# Fitting a nanobody to an actinomycete monooxygenase

A proline sits where a surface loop of the target runs into a strand, offering its rigid, nonpolar ring to a binder. The target is an antibiotic biosynthesis monooxygenase from Actinomycetes, and the binder is a nanobody of 123 residues. Every structure and outcome here is computed, with each verdict coming from a score given to a predicted interface and none from an experiment.

Target sequence: MALNNGTLIHLVAREGKQDEVAAILGEALGSVARDPQTATWYAYRITNTEFGIFGSSESKVPLGQDGHRVLTRLSDDLLAHAPSVQSFDVLASKV

Starting nanobody: QVQLVETGGGLVQPGGSLRLSCTASGFSIEDYYMNWVRQAPGKGLEWLSGIFLDIDVPYYVDSVKGRFTISRDNAKNTLYLQMNSLQPDDTAVYFCARSNEGMNWSSLNFPYWGQGTQVTVSS

Structure prediction before any mutation:
């Protein structure tokens, strides 16, 4: 398995919405885990209101579309501001 | 050369509407996170709205939510900001900006900006 691309997303939930954001991230794991285009995917909580997503793919095309899919459920009403999104090329990996 | 050109600014009465356009050249707007930012007289830059890559998911600062609508026409390579219910506090120079891939737009450190278009809301 040769990883090529990744996406790192940082999310800040609005006060009082953090459990809803956590639930949406937890629900997304099931369908993401079955997606053959997504090789690595983590959703994690950093602080009470801050969350992250790390995803990577064997595709030579940036992971933007695959890494962004959960964002269609993370509406402006749930987040304190726009998500921060960074794309990266994978230089090395260990499984 | 990457270029962004804003149009559609002007003088409008309180409660009025304007639609700003930002025409891009040198890149396809669908490949980048595009933003609207404004600067009121004597004030700093204020991020207003952004539209997230090719999934077409918009985000807004709370002060304009419900009044402003960001959109894109990829065929025309043009970003729009529809501004309704304008108030005197909306008077500013409005800029469109392209995010650098992987930058946090809360920093407003965008690599490419338009020259801005003036919006004035007064009686």
């Amino acid at each position: 398995m040769a990883l090529n691309n990744g996406t790192l997303i940082h999310l800040v939930a609005r006060e009082g919405k953090q459990d809803e954001v956590a639930a949406i991230l937890g629900e997304a794991l099931g369908s993401v885990a079955r997606d053959p285009q997504t090789a690595t995917w983590y959703a994690y909580r950093i602080t009470n209101t801050e969350f992250g997503i790390f995803g990577s793919s064997e595709s030579k095309v940036p992971l933007g579309q695959d890494g962004h899919r959960v964002l269609t459920r993370l509406s402006d009403d749930l987040l304190a501001h726009a998500p921060s999104v960074q794309s990266f090329d994978v230089l090395a990996s260990k499984v | 050369q990457v270029q962004l050109v804003e149009t559609g600014g002007g003088l409008v009465q309180p409660g009025g509407s304007l639609r700003l356009s930002c025409t891009a050249s040198g890149f396809s707007i669908e490949d980048y996170y595009m933003n609207w930012v404004r600067q009121a007289p004597g004030k700093g830059l204020e991020w207003l709205s952004g539209i997230f890559l090719d999934i077409d998911v918009p985000y807004y600062v709370d002060s304009v939510k419900g009044r402003f609508t960001i959109s894109r026409d990829n065929a025309k390579n043009t970003l729009y900001l529809q501004m309704n219910s304008l108030q005197p506090d909306d008077t500013a120079v409005y800029f469109c900006a392209r995010s650098n891939e992987g930058m946090n737009w809360s920093s407003l450190n965008f690599p490419y900006w338009g020259q801005g278009t003036q919006v004035t809301v007064s009686s």

Numbering runs sequentially along each chain, without an antibody scheme. Each step alters the working design, meaning the best variant so far.

## The three CDR loops

What does V57->T, in the binder's CDR2, do? The predicted effect is negative. Valine only grazes the target's L71 and T72, and with threonine the nanobody cannot be placed reliably. The two side chains are similar in size, so a hydroxyl may be unwelcome where a methyl group sat.

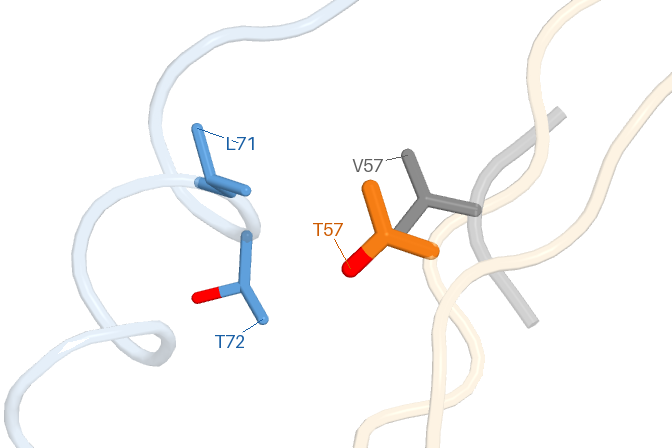
V57->T beside target L71 and T72, with the old side chain gray, the new one orange and target residues blue. Dashes in these pictures mark polar contacts in a single prediction; the text counts only contacts that most of the models share.

How does W105->K fare in CDR3? It is predicted to weaken binding. The tryptophan rests against the target's A82 and P83, the proline at the end of the loop, and hydrogen bonds to their backbone. The lysine variant has no dependable binding geometry, probably because a flexible, charged chain is a poor stand-in for a broad ring on this nonpolar patch.

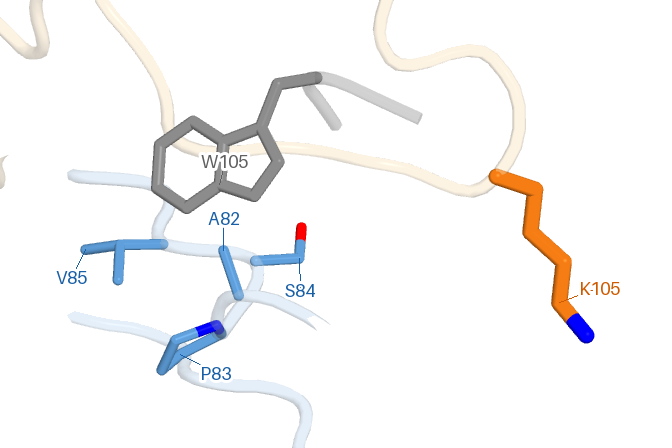
W105->K, overlaid on the earlier design's pose, with target A82, P83, S84 and V85.

What about Y33->R in CDR1? The calculation disfavors it. The binder's Y33 has no consistent partner on the target, yet arginine leaves the complex uncertain. The contacts do not explain this result.

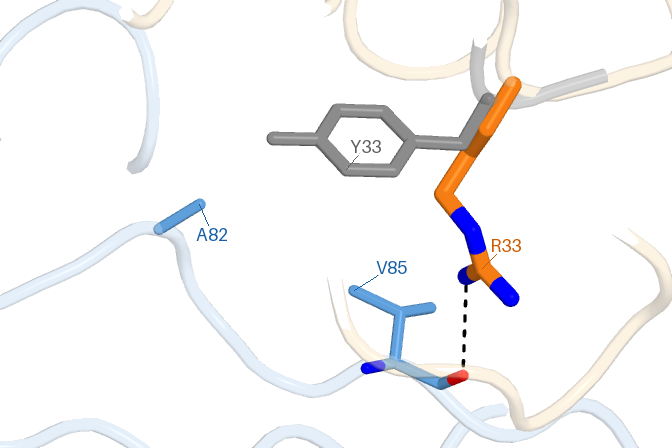
Y33->R with target A82 and V85.

What happens when G102->H gives this CDR3 position a side chain? The substitution is predicted to be neutral, so glycine stays. Glycine skims the target strand at V85, Q86 and S87, whereas histidine leans on Q86 and S87, and the binder's E101 gains a backbone hydrogen bond to S87. Added contact alone does not ensure a better design.

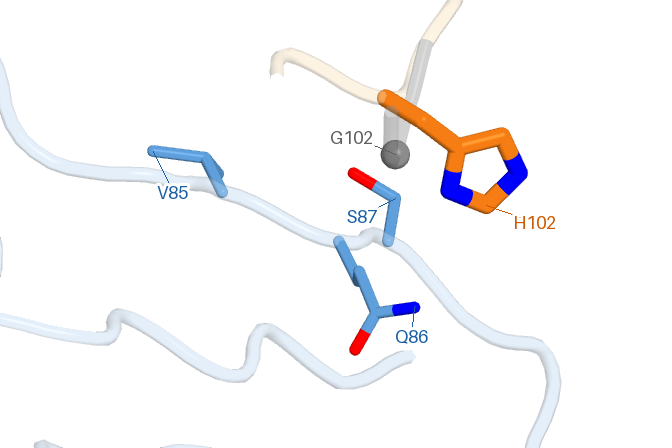
G102->H with target V85, Q86 and S87.

Back in CDR2, what follows from Y59->I? This variant is inferior by the score. Tyrosine lies against the target's D76, L79, A82 and P83 and hydrogen bonds to the backbone of L74. Isoleucine has neither that reach nor a hydroxyl, which may be why no convincing complex emerges.

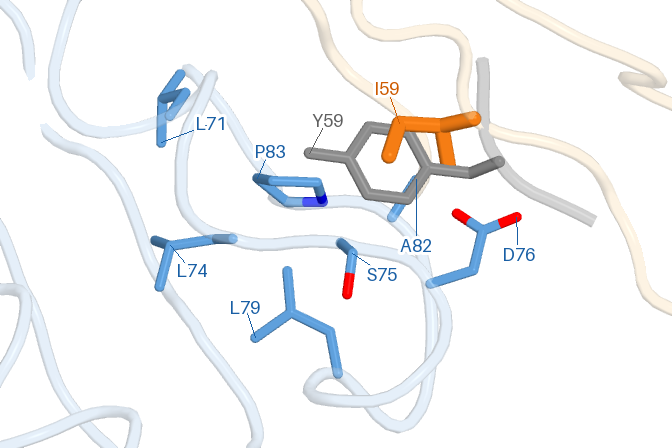
Y59->I with target residues including L74, D76, L79, A82 and P83.

And L53->Y, in the same loop? The score is essentially unmoved, and leucine stays. Either side chain meets the target's H68. Elsewhere, the binder's D54 gains a hydrogen bond to H68 while its Y59 loses packing against target D76, changes that may offset each other.

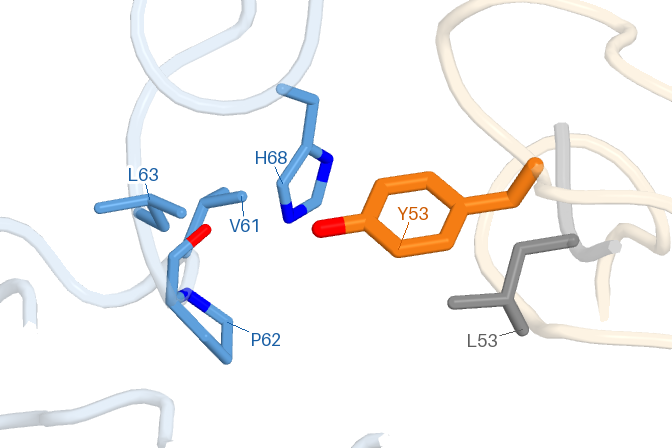
L53->Y with target V61, P62, L63 and H68.

## CDR3 beside the target strand

How does G102->L compare with the working design? It is predicted to be deleterious. Glycine's light contact with target V85 through S87 gives way to an unresolved binding mode. Since histidine is tolerated, size alone is an unlikely cause, and a branched, wholly nonpolar group may be ill suited to this polar stretch.

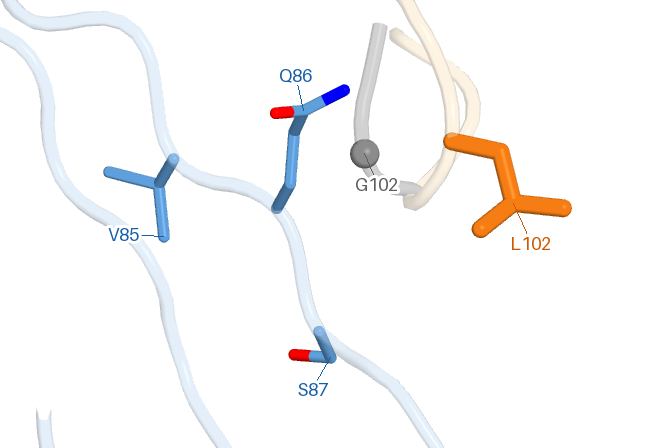
G102->L with target V85, Q86 and S87.

What, then, of G102->N? It is predicted to strengthen binding and enters the working design. Where glycine merely brushed the strand, asparagine settles against the target's Q86 and hydrogen bonds to the backbone of S87. The binder's E101 also gains a backbone hydrogen bond to S87, and its W105 gains a hydrogen bond to target H81. The E101 bond also appears with histidine, to no benefit, so the small amide's own bond is a likelier explanation.

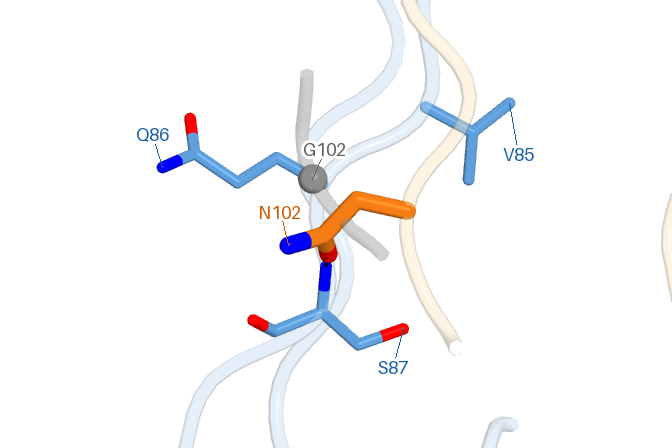
G102->N with target V85, Q86 and S87.

## CDR2 and its neighbors at the helix and loop

With the binder's N102 in place, what does V57->W do? The predicted effect is strongly negative. Valine now sits against the target's T72, while the tryptophan variant finds no trustworthy placement. Taken with threonine, this suggests a position that needs a side chain both compact and nonpolar.

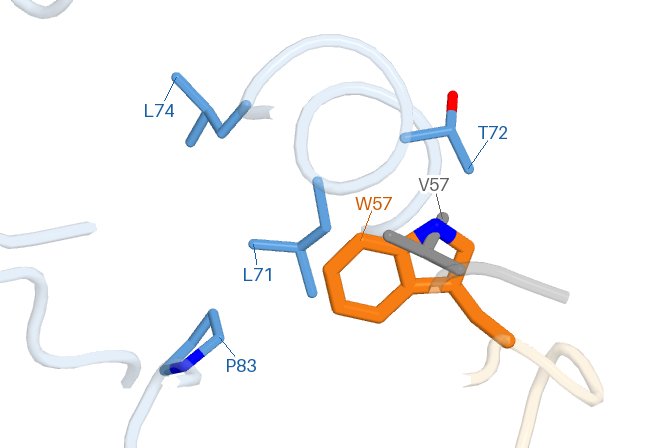
V57->W with target L71, T72, L74 and P83.

What comes of Y59->K + M103->N, in CDR2 and CDR3? The pair is heavily disfavored by the calculation. Beforehand, the binder's Y59 nestles against the target loop and its M103 forms a backbone-to-backbone hydrogen bond with target V85. Afterward, the arrangement is too uncertain to read. Both substitutions raise polarity near nonpolar target residues, but this step cannot apportion the blame.

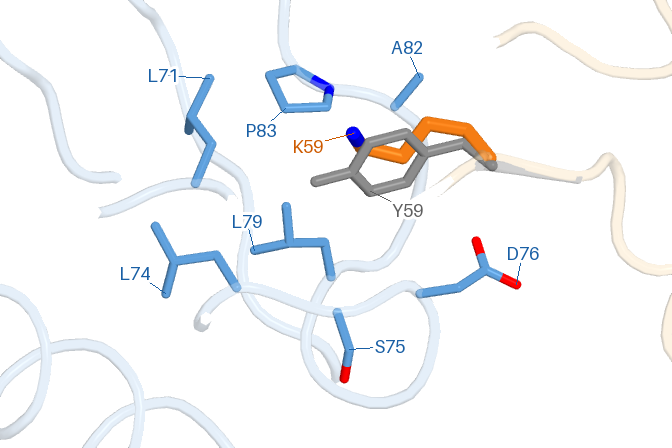
Y59->K, overlaid on the earlier design's pose, with target residues including L74, D76, L79 and P83.

How does Y59->E do on its own? It is far inferior by the score, and no reliable complex replaces the one tyrosine supports. Glutamate gives up the ring and would bring a negative charge near the target's D76, so lost packing and repulsion are both plausible causes.

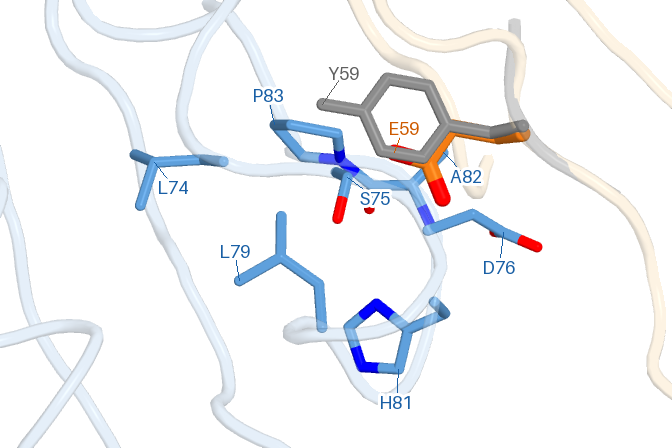
Y59->E, overlaid on the earlier design's pose, with target residues including L74, D76, L79 and P83.

What if the position stays aromatic, with Y59->W? This is predicted to weaken binding, again leaving the nanobody's placement in doubt. Aromatic character is apparently insufficient. The replacements all point to tyrosine's particular shape, which fits against target L79, A82 and P83 while allowing a hydrogen bond to the L74 backbone.

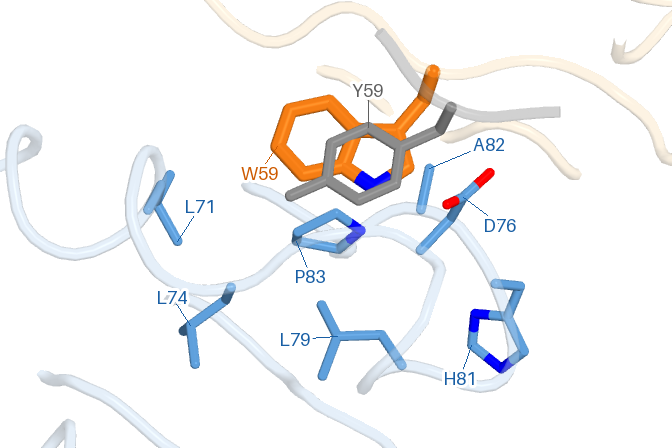
Y59->W with target residues including L74, L79, A82 and P83.

Where does L53->T in CDR2 leave the design? It is far superior by the score and is carried forward. In this background, neither leucine nor threonine keeps steady contact with the target. The neighbors change instead: the binder's F52 now meets target H68, and its D54 hydrogen bonds to that histidine. Meanwhile, binder Y33 loses its packing against target V85, and binder E101 its bond to S87. The benefit seems indirect, perhaps because a smaller side chain lets CDR2 settle against the helix.

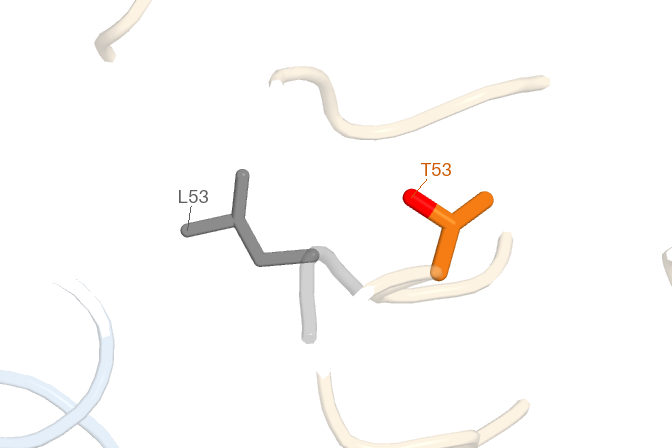
L53->T, with the old binder overlaid on the new pose.

What is the result of D54->Y + M103->I, spanning CDR2 and CDR3? The predicted effect is positive, and both join the working design. Aspartate touches the target's Q65, makes a backbone hydrogen bond to it and also bonds to H68. Tyrosine gives up the Q65 bond but keeps the rest and adds packing against H68, which the binder's F52 no longer contacts.

Isoleucine preserves methionine's backbone pairing with target V85 and shifts its packing from A82 and P83 to V85 itself. A ring suits a histidine neighbor, and a beta-branched residue suits strand pairing, but neither substitution can be credited separately.

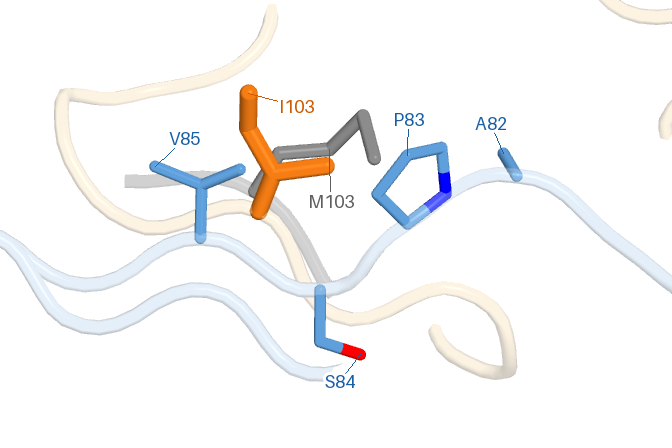
M103->I with target A82, P83, S84 and V85.

## From CDR1 across the binding face

What does removing a hydroxyl in CDR1, through Y33->F, do? It is predicted to be neutral, and tyrosine is retained. Both rings make only glancing contact with the target's A82, so the hydroxyl appears to contribute little.

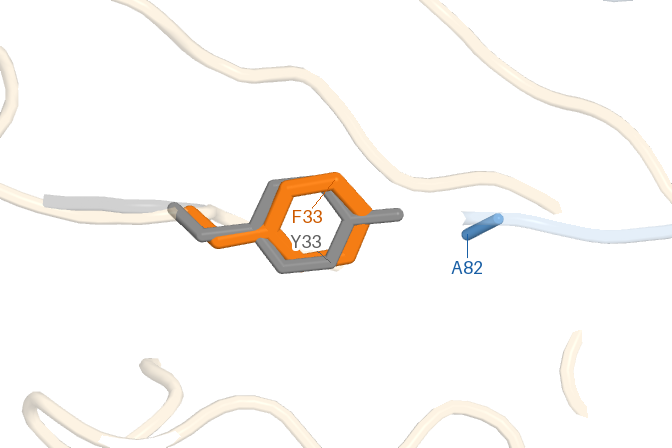
Y33->F with target A82.

How is D31->T + W105->V, in CDR1 and CDR3, received? It is predicted to weaken binding greatly. Binder position 31 scarcely reaches the target's Q65 either way. Valine keeps contact with target A82 but loses tryptophan's packing against H81 and its backbone hydrogen bond to S84. The binder's E30 also loses its backbone bond to Q65, although its E101 regains one to S87. The missing ring is the natural suspect, given the earlier lysine result, but the two effects are not separated.

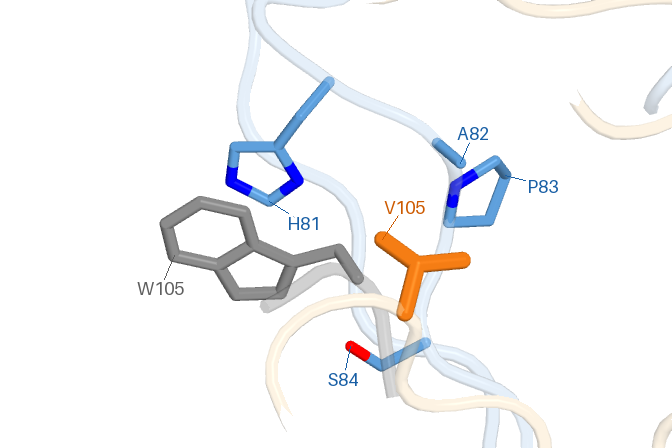
W105->V with target H81, A82, P83 and S84.

What about I55->Y in CDR2? It is disfavored by the calculation. Isoleucine rests on the target's H68 and T72, whereas tyrosine touches G64, R69 and T72. Binder D31 and I103 pick up target P62 and L63, respectively, and binder E101 forms a salt bridge with target K60. However, the binder's Y54 loses both its packing and its hydrogen bond with H68, a loss the new contacts apparently cannot repay.

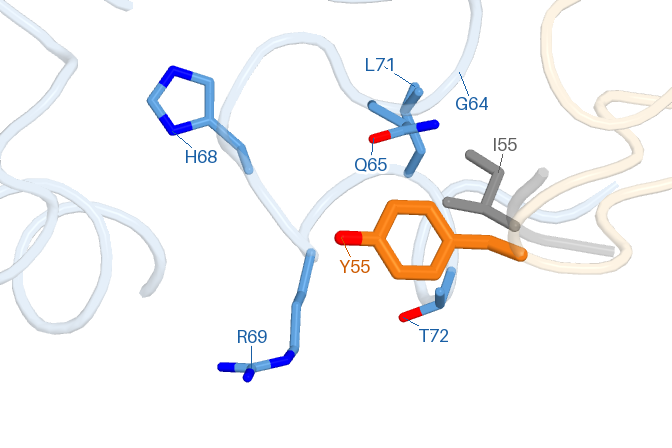
I55->Y with target residues including G64, H68, R69 and T72.

What effect does N104->P have in CDR3? It is predicted to be severely deleterious. Asparagine hardly contacts the target's S84, yet the proline variant has no credible docked structure. Proline restricts the backbone and removes its amide hydrogen, which could disturb the binder's neighboring I103 and W105.

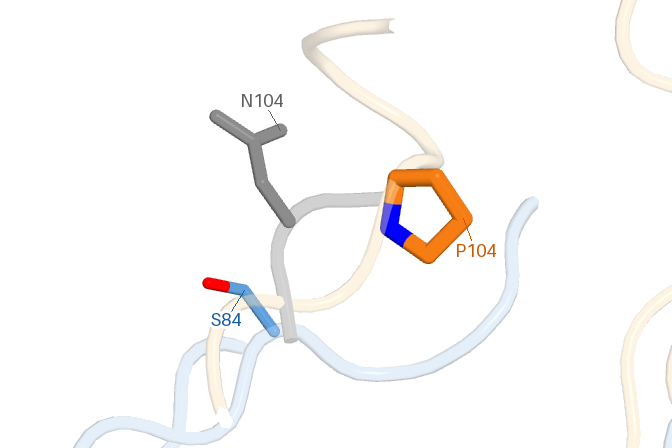
N104->P with target S84.

## The whole interface

The best design overall carries L53->T + D54->Y + G102->N + M103->I. It is far superior to the start by the score, and its interface is predicted with confidence.

Final nanobody: QVQLVETGGGLVQPGGSLRLSCTASGFSIEDYYMNWVRQAPGKGLEWLSGIFTYIDVPYYVDSVKGRFTISRDNAKNTLYLQMNSLQPDDTAVYFCARSNENINWSSLNFPYWGQGTQVTVSS

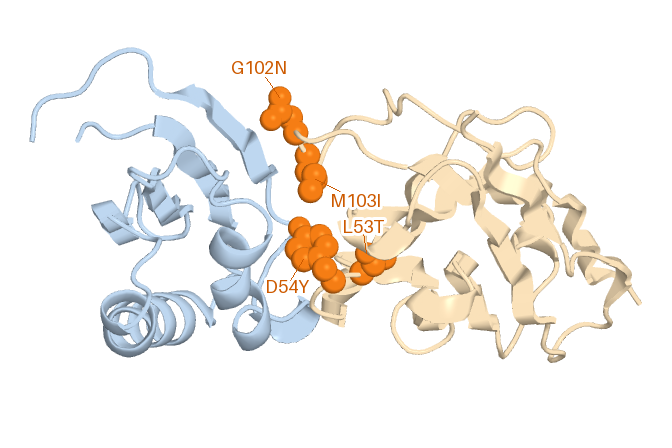
The final complex, with the target pale blue, the binder pale orange and side chains that differ from the start as orange spheres.

So what does this target want from a binder? Around its P83 loop, the predictions favor aromatic side chains: tyrosine at binder position 59, combining packing with a bond to the target's L74 backbone, and tryptophan at 105, covering target H81 and A82. The framework adds contacts that no step tests, with binder D62 forming a salt bridge to target R14, and binder K65 to target D76 and D77.

Along the target strand, the calculation favors a small hydrogen-bonding amide at binder position 102. At the helix around target H68 and T72, it prefers the binder's compact, nonpolar I55 and V57, with threonine at 53 apparently helping indirectly. Binder Y54 against H68 and binder I103 against V85 are favored as a pair.

The predictions argue against replacing the binder's Y59 or W105, enlarging positions 55 or 57, or making 57 polar. They also disfavor arginine at 33, leucine at 102 and proline at 104, even though the original residues there have little contact with the target.